Biochemist: Which surface of the target does this binder cover? The target is a bacterial DUF3768 domain-containing protein, and its partner is an 85-residue minibinder.

Target sequence: MDAIMNDVKVQRIALLNDAFRKSGFGVVLTCGVQSVHDLQVLLKAVREFNSFDENNDPYGERDFGRINWFGDKVFWKIDYYNRSMDAWEDPLSPNCQRVLTVMLADEY

Starting binder: SRRERLQQALARARQIRAEALAAVDAGEADEFVETIPINGSEDGENEADTYYIMYDLAGVTREQALANFDMMERLIQSLIRRAPQ

Predicted starting complex, target first:
Amino acid sequence: MDAIMNDVKVQRIALLNDAFRKSGFGVVLTCGVQSVHDLQVLLKAVREFNSFDENNDPYGERDFGRINWFGDKVFWKIDYYNRSMDAWEDPLSPNCQRVLTVMLADEY
Amino acid sequence: SRRERLQQALARARQIRAEALAAVDAGEADEFVETIPINGSEDGENEADTYYIMYDLAGVTREQALANFDMMERLIQSLIRRAPQ
């Protein structure tokens, strides 16, 4: 019973994270990402990312990904904040504010 | 000062919001992309500590765009509250 309820919770988190990432909402870029080849196309690739596996997404929440981009190793990550943007919030809370950060691997 | 730079970033975010809404209303949203530098260093000289808040309206509804503007402004306001004097 507990394992089934945890899987349901994780599936709900993953759905919310996918919808958020694909929306183009709340994107923050690190300094190094500003200099990559064709940033706009990279950001589209982030929105459309679907290359999850147990090595890069071991909990199945679909909140992190890696993209090799013209010789750059790019990471993206979703973080969960309260509405005041000053503390962690439960990803299933209706008050959770998600932020998507896109960064180079050496900026992580 | 870091607080003054963050206040300038907030003012820029509000200006970009107005420009973005004008682009949405003119049917030009898919071509709108702007970024705002947020420098995290105390004296503003370490560019490696700079983050960029992005406003990309391609494929985004007006309601989603407004929510994104509100979110980003709250983020900057949070940083202002935590900035040293």

Structural biologist: It covers a strand edge around target Val27 to Leu29, the helical residues alongside, and the loops carrying target Phe25 and Met85. The binder's second strand pairs with that edge, while its second helix lies across the loops. All structures and binding outcomes here are computed predictions, not measurements.

Biochemist: What happens with Y51W and M71L together?

Structural biologist: Binder Tyr51, on the pairing strand, rests against target Val28 and Thr30, while Met71, in the second helix, meets target Gly26 and Gln97. Predicted binding is essentially unchanged, so the start remains the running best. Trp51 keeps the same partners, and Leu71 trades target Gly26 for Met85. Both seem adequate hydrophobic substitutes.

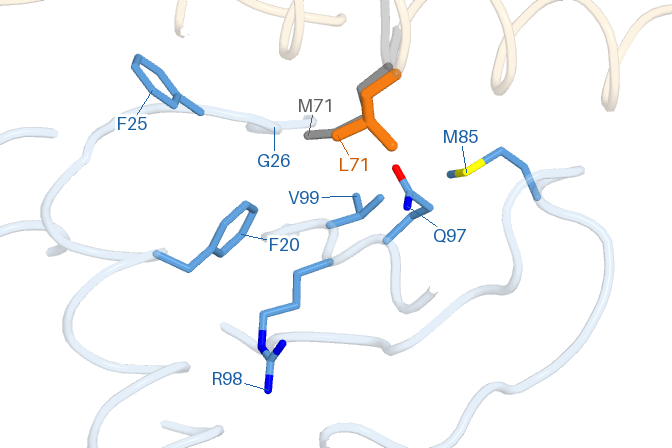
M71L, old side chain gray and new orange, with target residues including Gly26, Met85 and Gln97 in blue. The close-ups each come from a single predicted structure, whose polar contacts are dashed; the text goes by what most predictions agree on, which may be fewer bonds.

Biochemist: And M54Y?

Structural biologist: Binder Met54 pairs its backbone with target Val27 and lays its side chain against target Leu29 and Leu43. The modelled interface improves, making this design the running best. Tyr54 retains those contacts and also presses against Val27. An aromatic ring probably covers this hydrophobic patch better than flexible methionine.

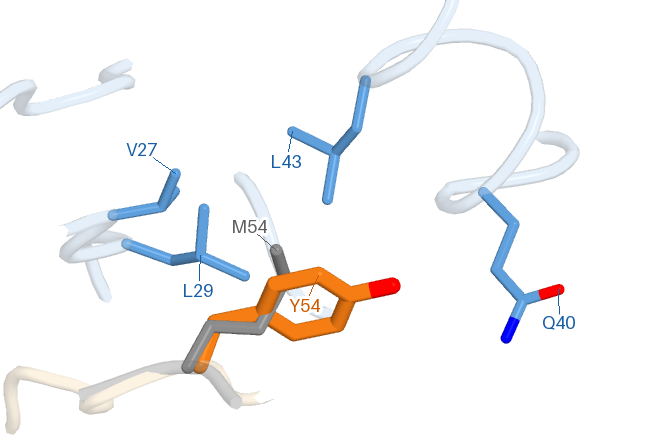
M54Y beside target Val27, Leu29, Gln40 and Leu43.

Biochemist: What about Y51E with Y52Q?

Structural biologist: Binder Tyr51 covers target Val28 and Thr30; Tyr52 contacts target Cys31 and Gln34 and pairs with the backbone of Leu29. This design is inferior by the score and is dropped. Gln52 keeps the pairing and hydrogen-bonds to Gln34 but leaves Cys31, while Glu51 loses Thr30. Lost aromatic coverage may outweigh the new bond, though neither edit is isolated.

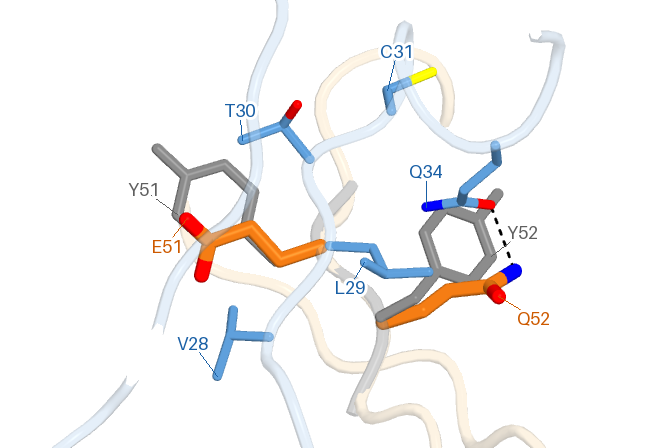
Y51E and Y52Q with target Val28 through Cys31, and Gln34.

Biochemist: How does Y55F fare?

Structural biologist: Binder Tyr55, on the same strand, has no consistent target partner. The modelled interface is about as good as before, and tyrosine stays. Phe55 finds no partner either, suggesting the hydroxyl matters little here.

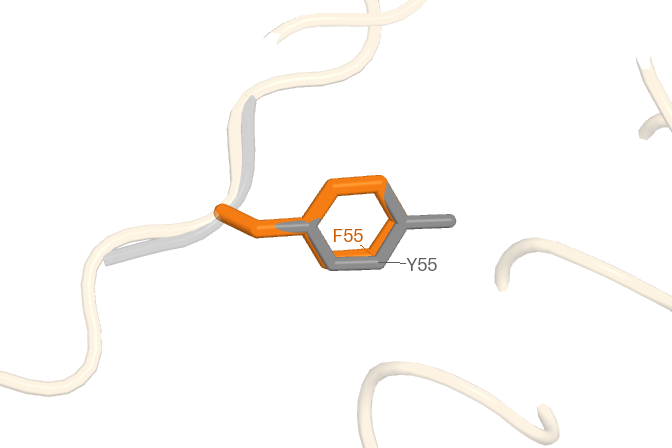
Y55F, with no target residue near enough to draw.

Biochemist: Suppose Y55F comes with A58E?

Structural biologist: Neither Tyr55 nor Ala58, in the following binder loop, holds a lasting target contact. The design ties with the running best and is not kept. Glu58 forms a salt bridge with target Lys44 and a backbone hydrogen bond to target Arg47. Such polar contacts may only repay the cost of displacing water.

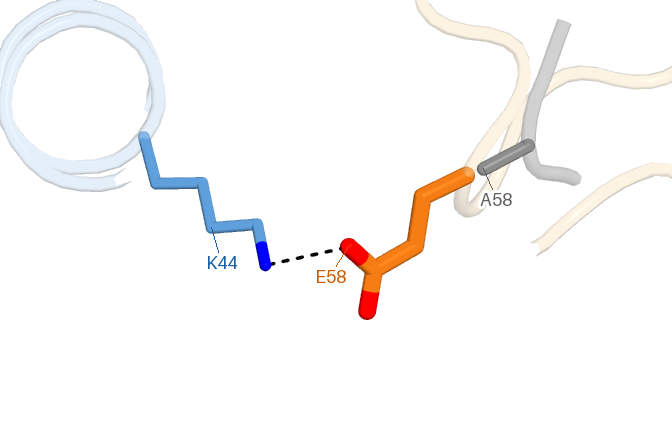
A58E with target Lys44.

Biochemist: What does Q64M do?

Structural biologist: Gln64, in the binder's second helix, leans on target Phe25. Predicted binding stays about level, so glutamine remains. Met64 touches Phe25 and also reaches target Ser23, apparently too small an addition to matter.

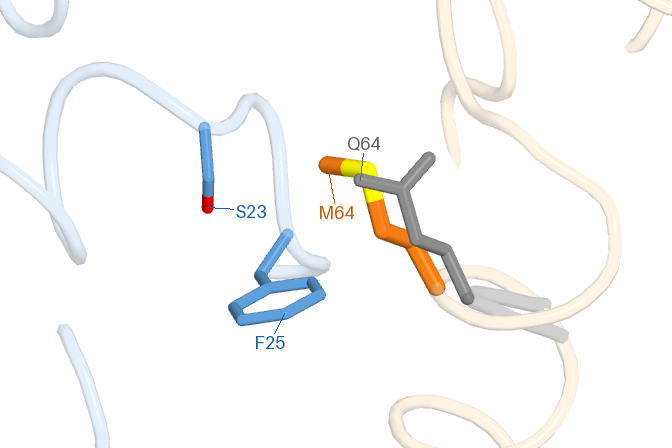
Q64M near target Ser23 and Phe25.

Biochemist: And Y51S with L75I?

Structural biologist: Binder Tyr51 lies over target Val28 and Thr30, and Leu75, in the second helix, meets target Met85. The modelled interface deteriorates, and both edits are discarded. Ile75 keeps Met85 and adds target Val99, but Ser51 only grazes the target strand. I suspect the missing ring, since tryptophan is tolerated at 51 while the glutamate and serine designs suffer, but each carries a second edit.

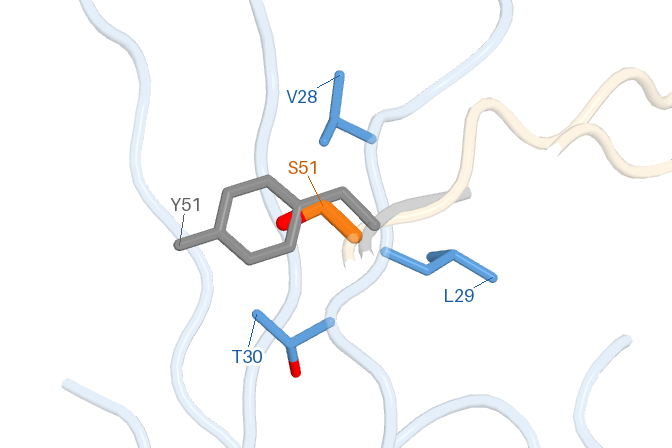
Y51S opposite target Val28, Leu29 and Thr30.

Biochemist: What comes of E47D?

Structural biologist: Glu47, in a binder loop, just brushes target Cys31. There is no appreciable change in predicted binding, and the running best stands. Asp47 has the same charge and the same marginal contact, which probably explains the indifference.

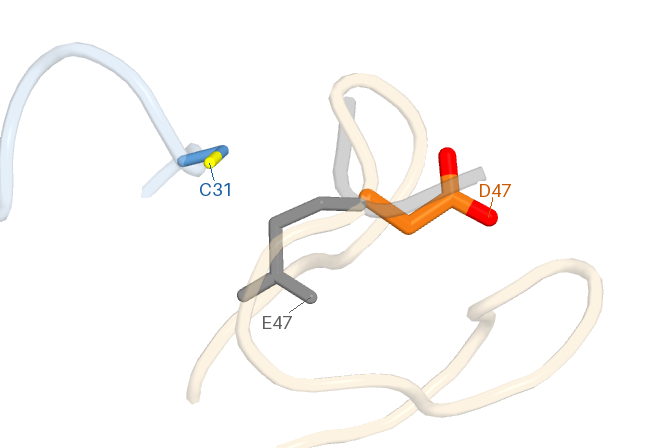
E47D near target Cys31.

Biochemist: How about N68E plus R81W?

Structural biologist: Both sit in the binder's second helix. Asn68 touches target Phe25 and hydrogen-bonds to the backbone of target Gly26. Arg81 bonds to the backbone of target Ser84 and forms a salt bridge with target Asp86. Predicted binding is sharply reduced, and the pair is rejected. Glu68 lies against Phe25 and Gly26 without the hydrogen bond, and Trp81 loses hold of the target. Losing arginine's polar contacts, placing a charge beside Phe25, or both could be responsible.

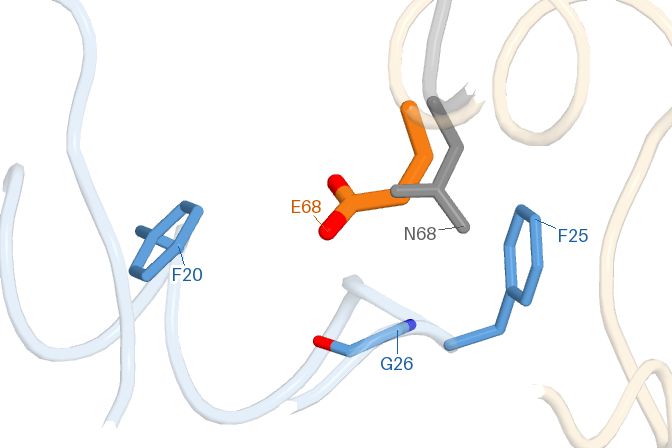
N68E with target Phe20, Phe25 and Gly26.

Biochemist: What about L75F alone?

Structural biologist: Binder Leu75 sits against target Met85. The design is equivalent by the score, so leucine stays. Phe75 still meets Met85, suggesting room for different hydrophobic shapes. Elsewhere, binder Tyr54 reaches target Leu39 and binder Tyr55 reaches target Gly26, while binder Asn68 loses its hydrogen bond.

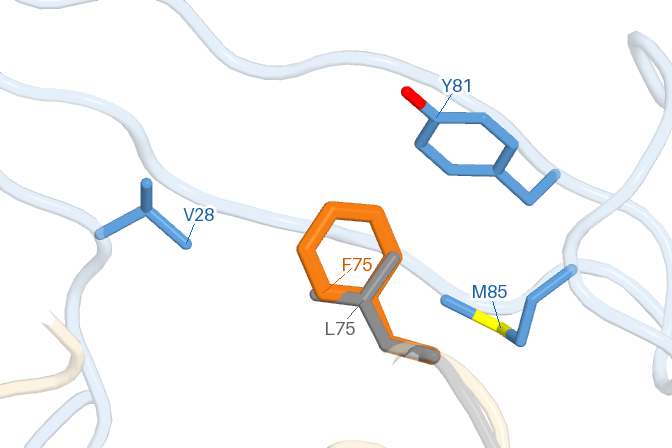
L75F among target Val28, Tyr81 and Met85.

Biochemist: And Q64E with L75M?

Structural biologist: Binder Gln64 and Leu75 contact target Phe25 and Met85, respectively. Predicted binding holds roughly steady, and neither edit is adopted. Each replacement keeps its partner, plausibly because glutamate preserves glutamine's shape and methionine preserves leucine's nonpolar character.

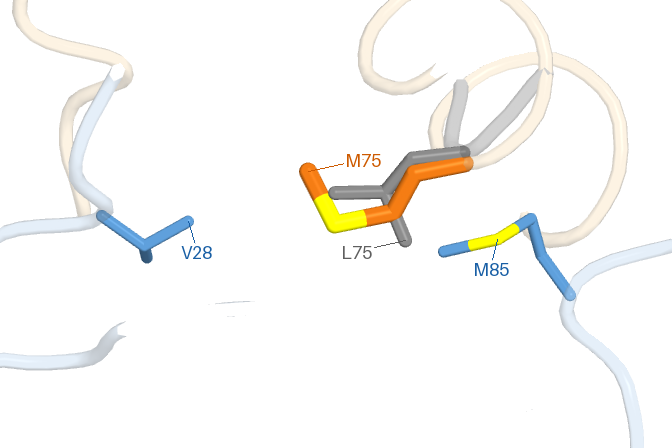
L75M beside target Val28 and Met85.

Biochemist: What happens with A9V and N68G?

Structural biologist: Ala9, in the binder's first helix, has no regular target contact, while Asn68 meets target Phe25 and bonds to the Gly26 backbone. This design is superior by the score and becomes the running best. Val9 stays off the target, and Gly68 gives up the bond and only skims Phe25. However, binder Tyr55 and Leu57 now settle against Phe25, and binder Tyr54 reaches target Leu39. Removing the side chain may let neighbours close around Phe25, although Val9 could contribute through the binder's fold.

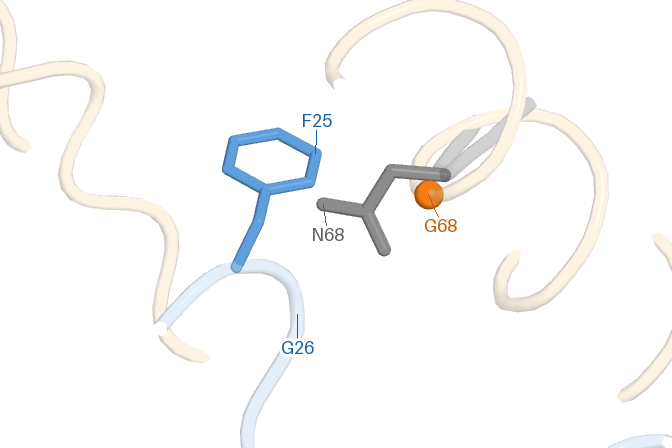
N68G beside target Phe25 and Gly26.

Biochemist: What does A58E do on this background?

Structural biologist: Binder Ala58 still lacks a stable target partner. The modelled interface neither improves nor deteriorates appreciably, so alanine remains. Glu58 merely brushes target Arg47, with no bridge to Lys44, suggesting that the earlier salt bridge is easily lost.

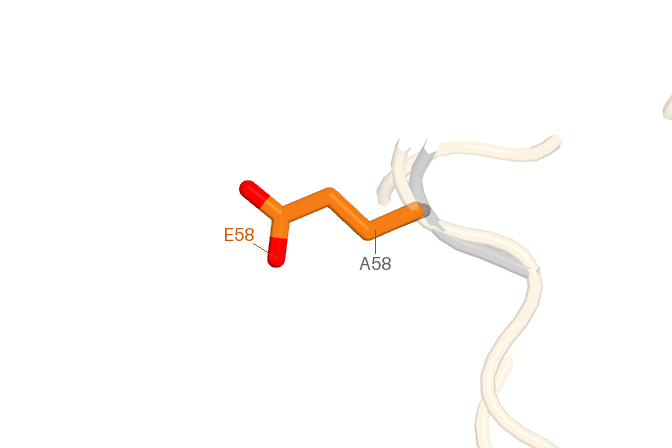
A58E, with no target residue within drawing range.

Biochemist: And E42D?

Structural biologist: Glu42 occupies a binder loop with no persistent target contact. Predicted binding is effectively unchanged, and the edit is left behind. Asp42 makes none either, so the shortening presumably goes unfelt at the interface.

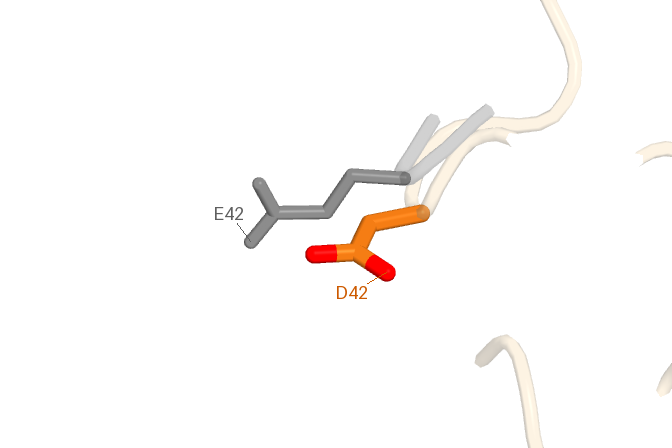
E42D, with no target residue close enough to show.

Biochemist: How do F69K and R81E fare?

Structural biologist: In the binder's second helix, Phe69 rests against target Phe25, and Arg81 bonds to the backbone of target Ser84. The modelled interface deteriorates greatly, leaving the running best in place. Lys69 still meets Phe25, as binder Ala20 now does, but Glu81 disengages. Binder Arg74 and Ser78 also lose their bonds to the backbones of target Arg83 and Met85. Lysine may suit the aromatic contact poorly, and glutamate cannot replace arginine as a hydrogen-bond donor. Both designs lacking Arg81 fare badly, which implicates it without isolating it.

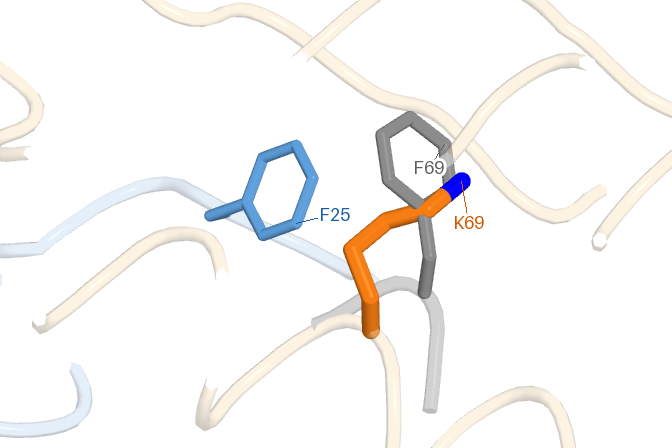
F69K next to target Phe25.

Biochemist: What about Y54F with M71A?

Structural biologist: Binder Tyr54 pairs with target Val27 and covers Leu29, Leu39 and Leu43; binder Met71 currently touches target Phe20 and Gln97. Predicted binding is improved, and both edits enter the running best. Phe54 keeps all but Leu39, and Ala71 keeps only Gln97. Binder Met72 shifts from target Val27 and Val28 to Val99. Perhaps the smaller side chain at 71 lets the helix seat differently, but this comparison cannot separate the edits.

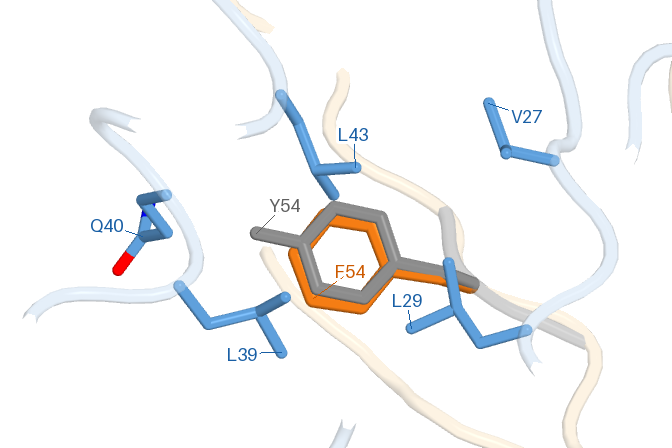
Y54F with target Val27, Leu29, Leu39, Gln40 and Leu43.

Biochemist: And the reverse edit, F54Y?

Structural biologist: Binder Phe54 pairs with target Val27 and contacts Leu29 and Leu43. The two designs are comparable by the score, so phenylalanine stays. Tyr54 regains target Leu39 to no evident benefit. With the rings apparently interchangeable, M71A is the likelier source of the preceding gain.

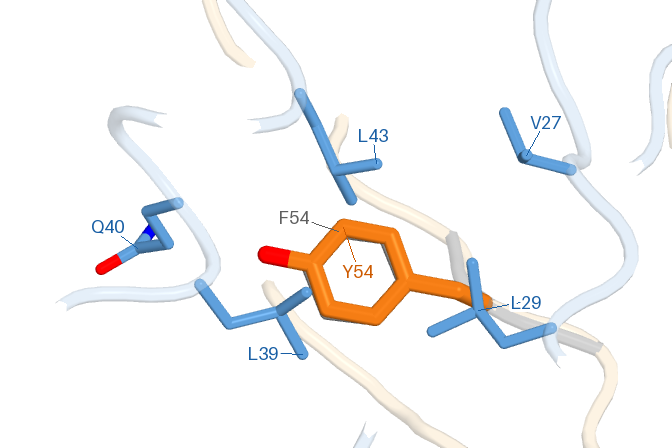
F54Y near target Val27, Leu29, Leu39 and Leu43.

Biochemist: What if F54Y is combined with A58E?

Structural biologist: Binder Phe54 has those same partners, and Ala58 has no steady one. Predicted binding remains about the same, and neither edit is retained. Tyr54 preserves the ring's contacts, while Glu58 bridges to target Lys44, a charge pair that again seems to add little.

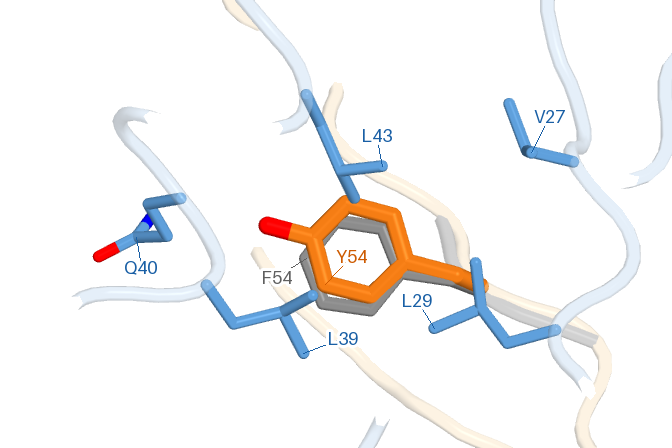
F54Y facing target Val27, Leu29, Leu39 and Leu43.

Biochemist: Which design is best overall?

Structural biologist: The one carrying A9V, M54F, N68G and M71A. It is far superior to the start by the score, and its interface is confidently predicted.

Its sequence: SRRERLQQVLARARQIRAEALAAVDAGEADEFVETIPINGSEDGENEADTYYIFYDLAGVTREQALAGFDAMERLIQSLIRRAPQ

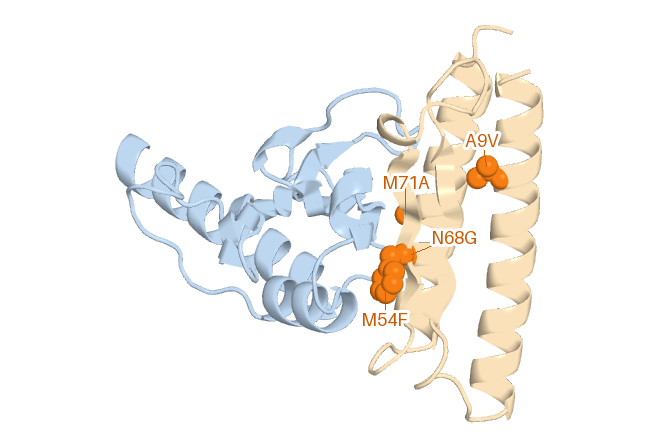
The final complex, target pale blue and binder pale orange, with side chains that differ from the start as orange spheres.

Biochemist: So what does this target want from a binder?

Structural biologist: The predictions favor a strand whose positions 50, 52 and 54 pair with the backbones of target Cys31, Leu29 and Val27. Phenylalanine or tyrosine at 54 suits target Leu29 and Leu43, and aromatics at 51 and 52 appear preferable to smaller polar residues.

Around target Phe25, they favor a hydrophobic cradle of binder Tyr55, Leu57, Val60, Ala65 and Phe69, probably helped by small residues at 68 and 71. Further along the helix, binder Met72 meets target Val99, and a hydrophobic residue at 75 covers target Met85. Binder Arg74, Ser78 and Arg81 supply hydrogen bonds to the target backbone from Arg83 to Met85.

The predictions argue against stripping the strand's rings, replacing Arg81 or putting charges at 68 and 69, though all those warnings come from paired edits. They offer no clear reward for a salt bridge from position 58 or for shortening the binder's acidic loop residues.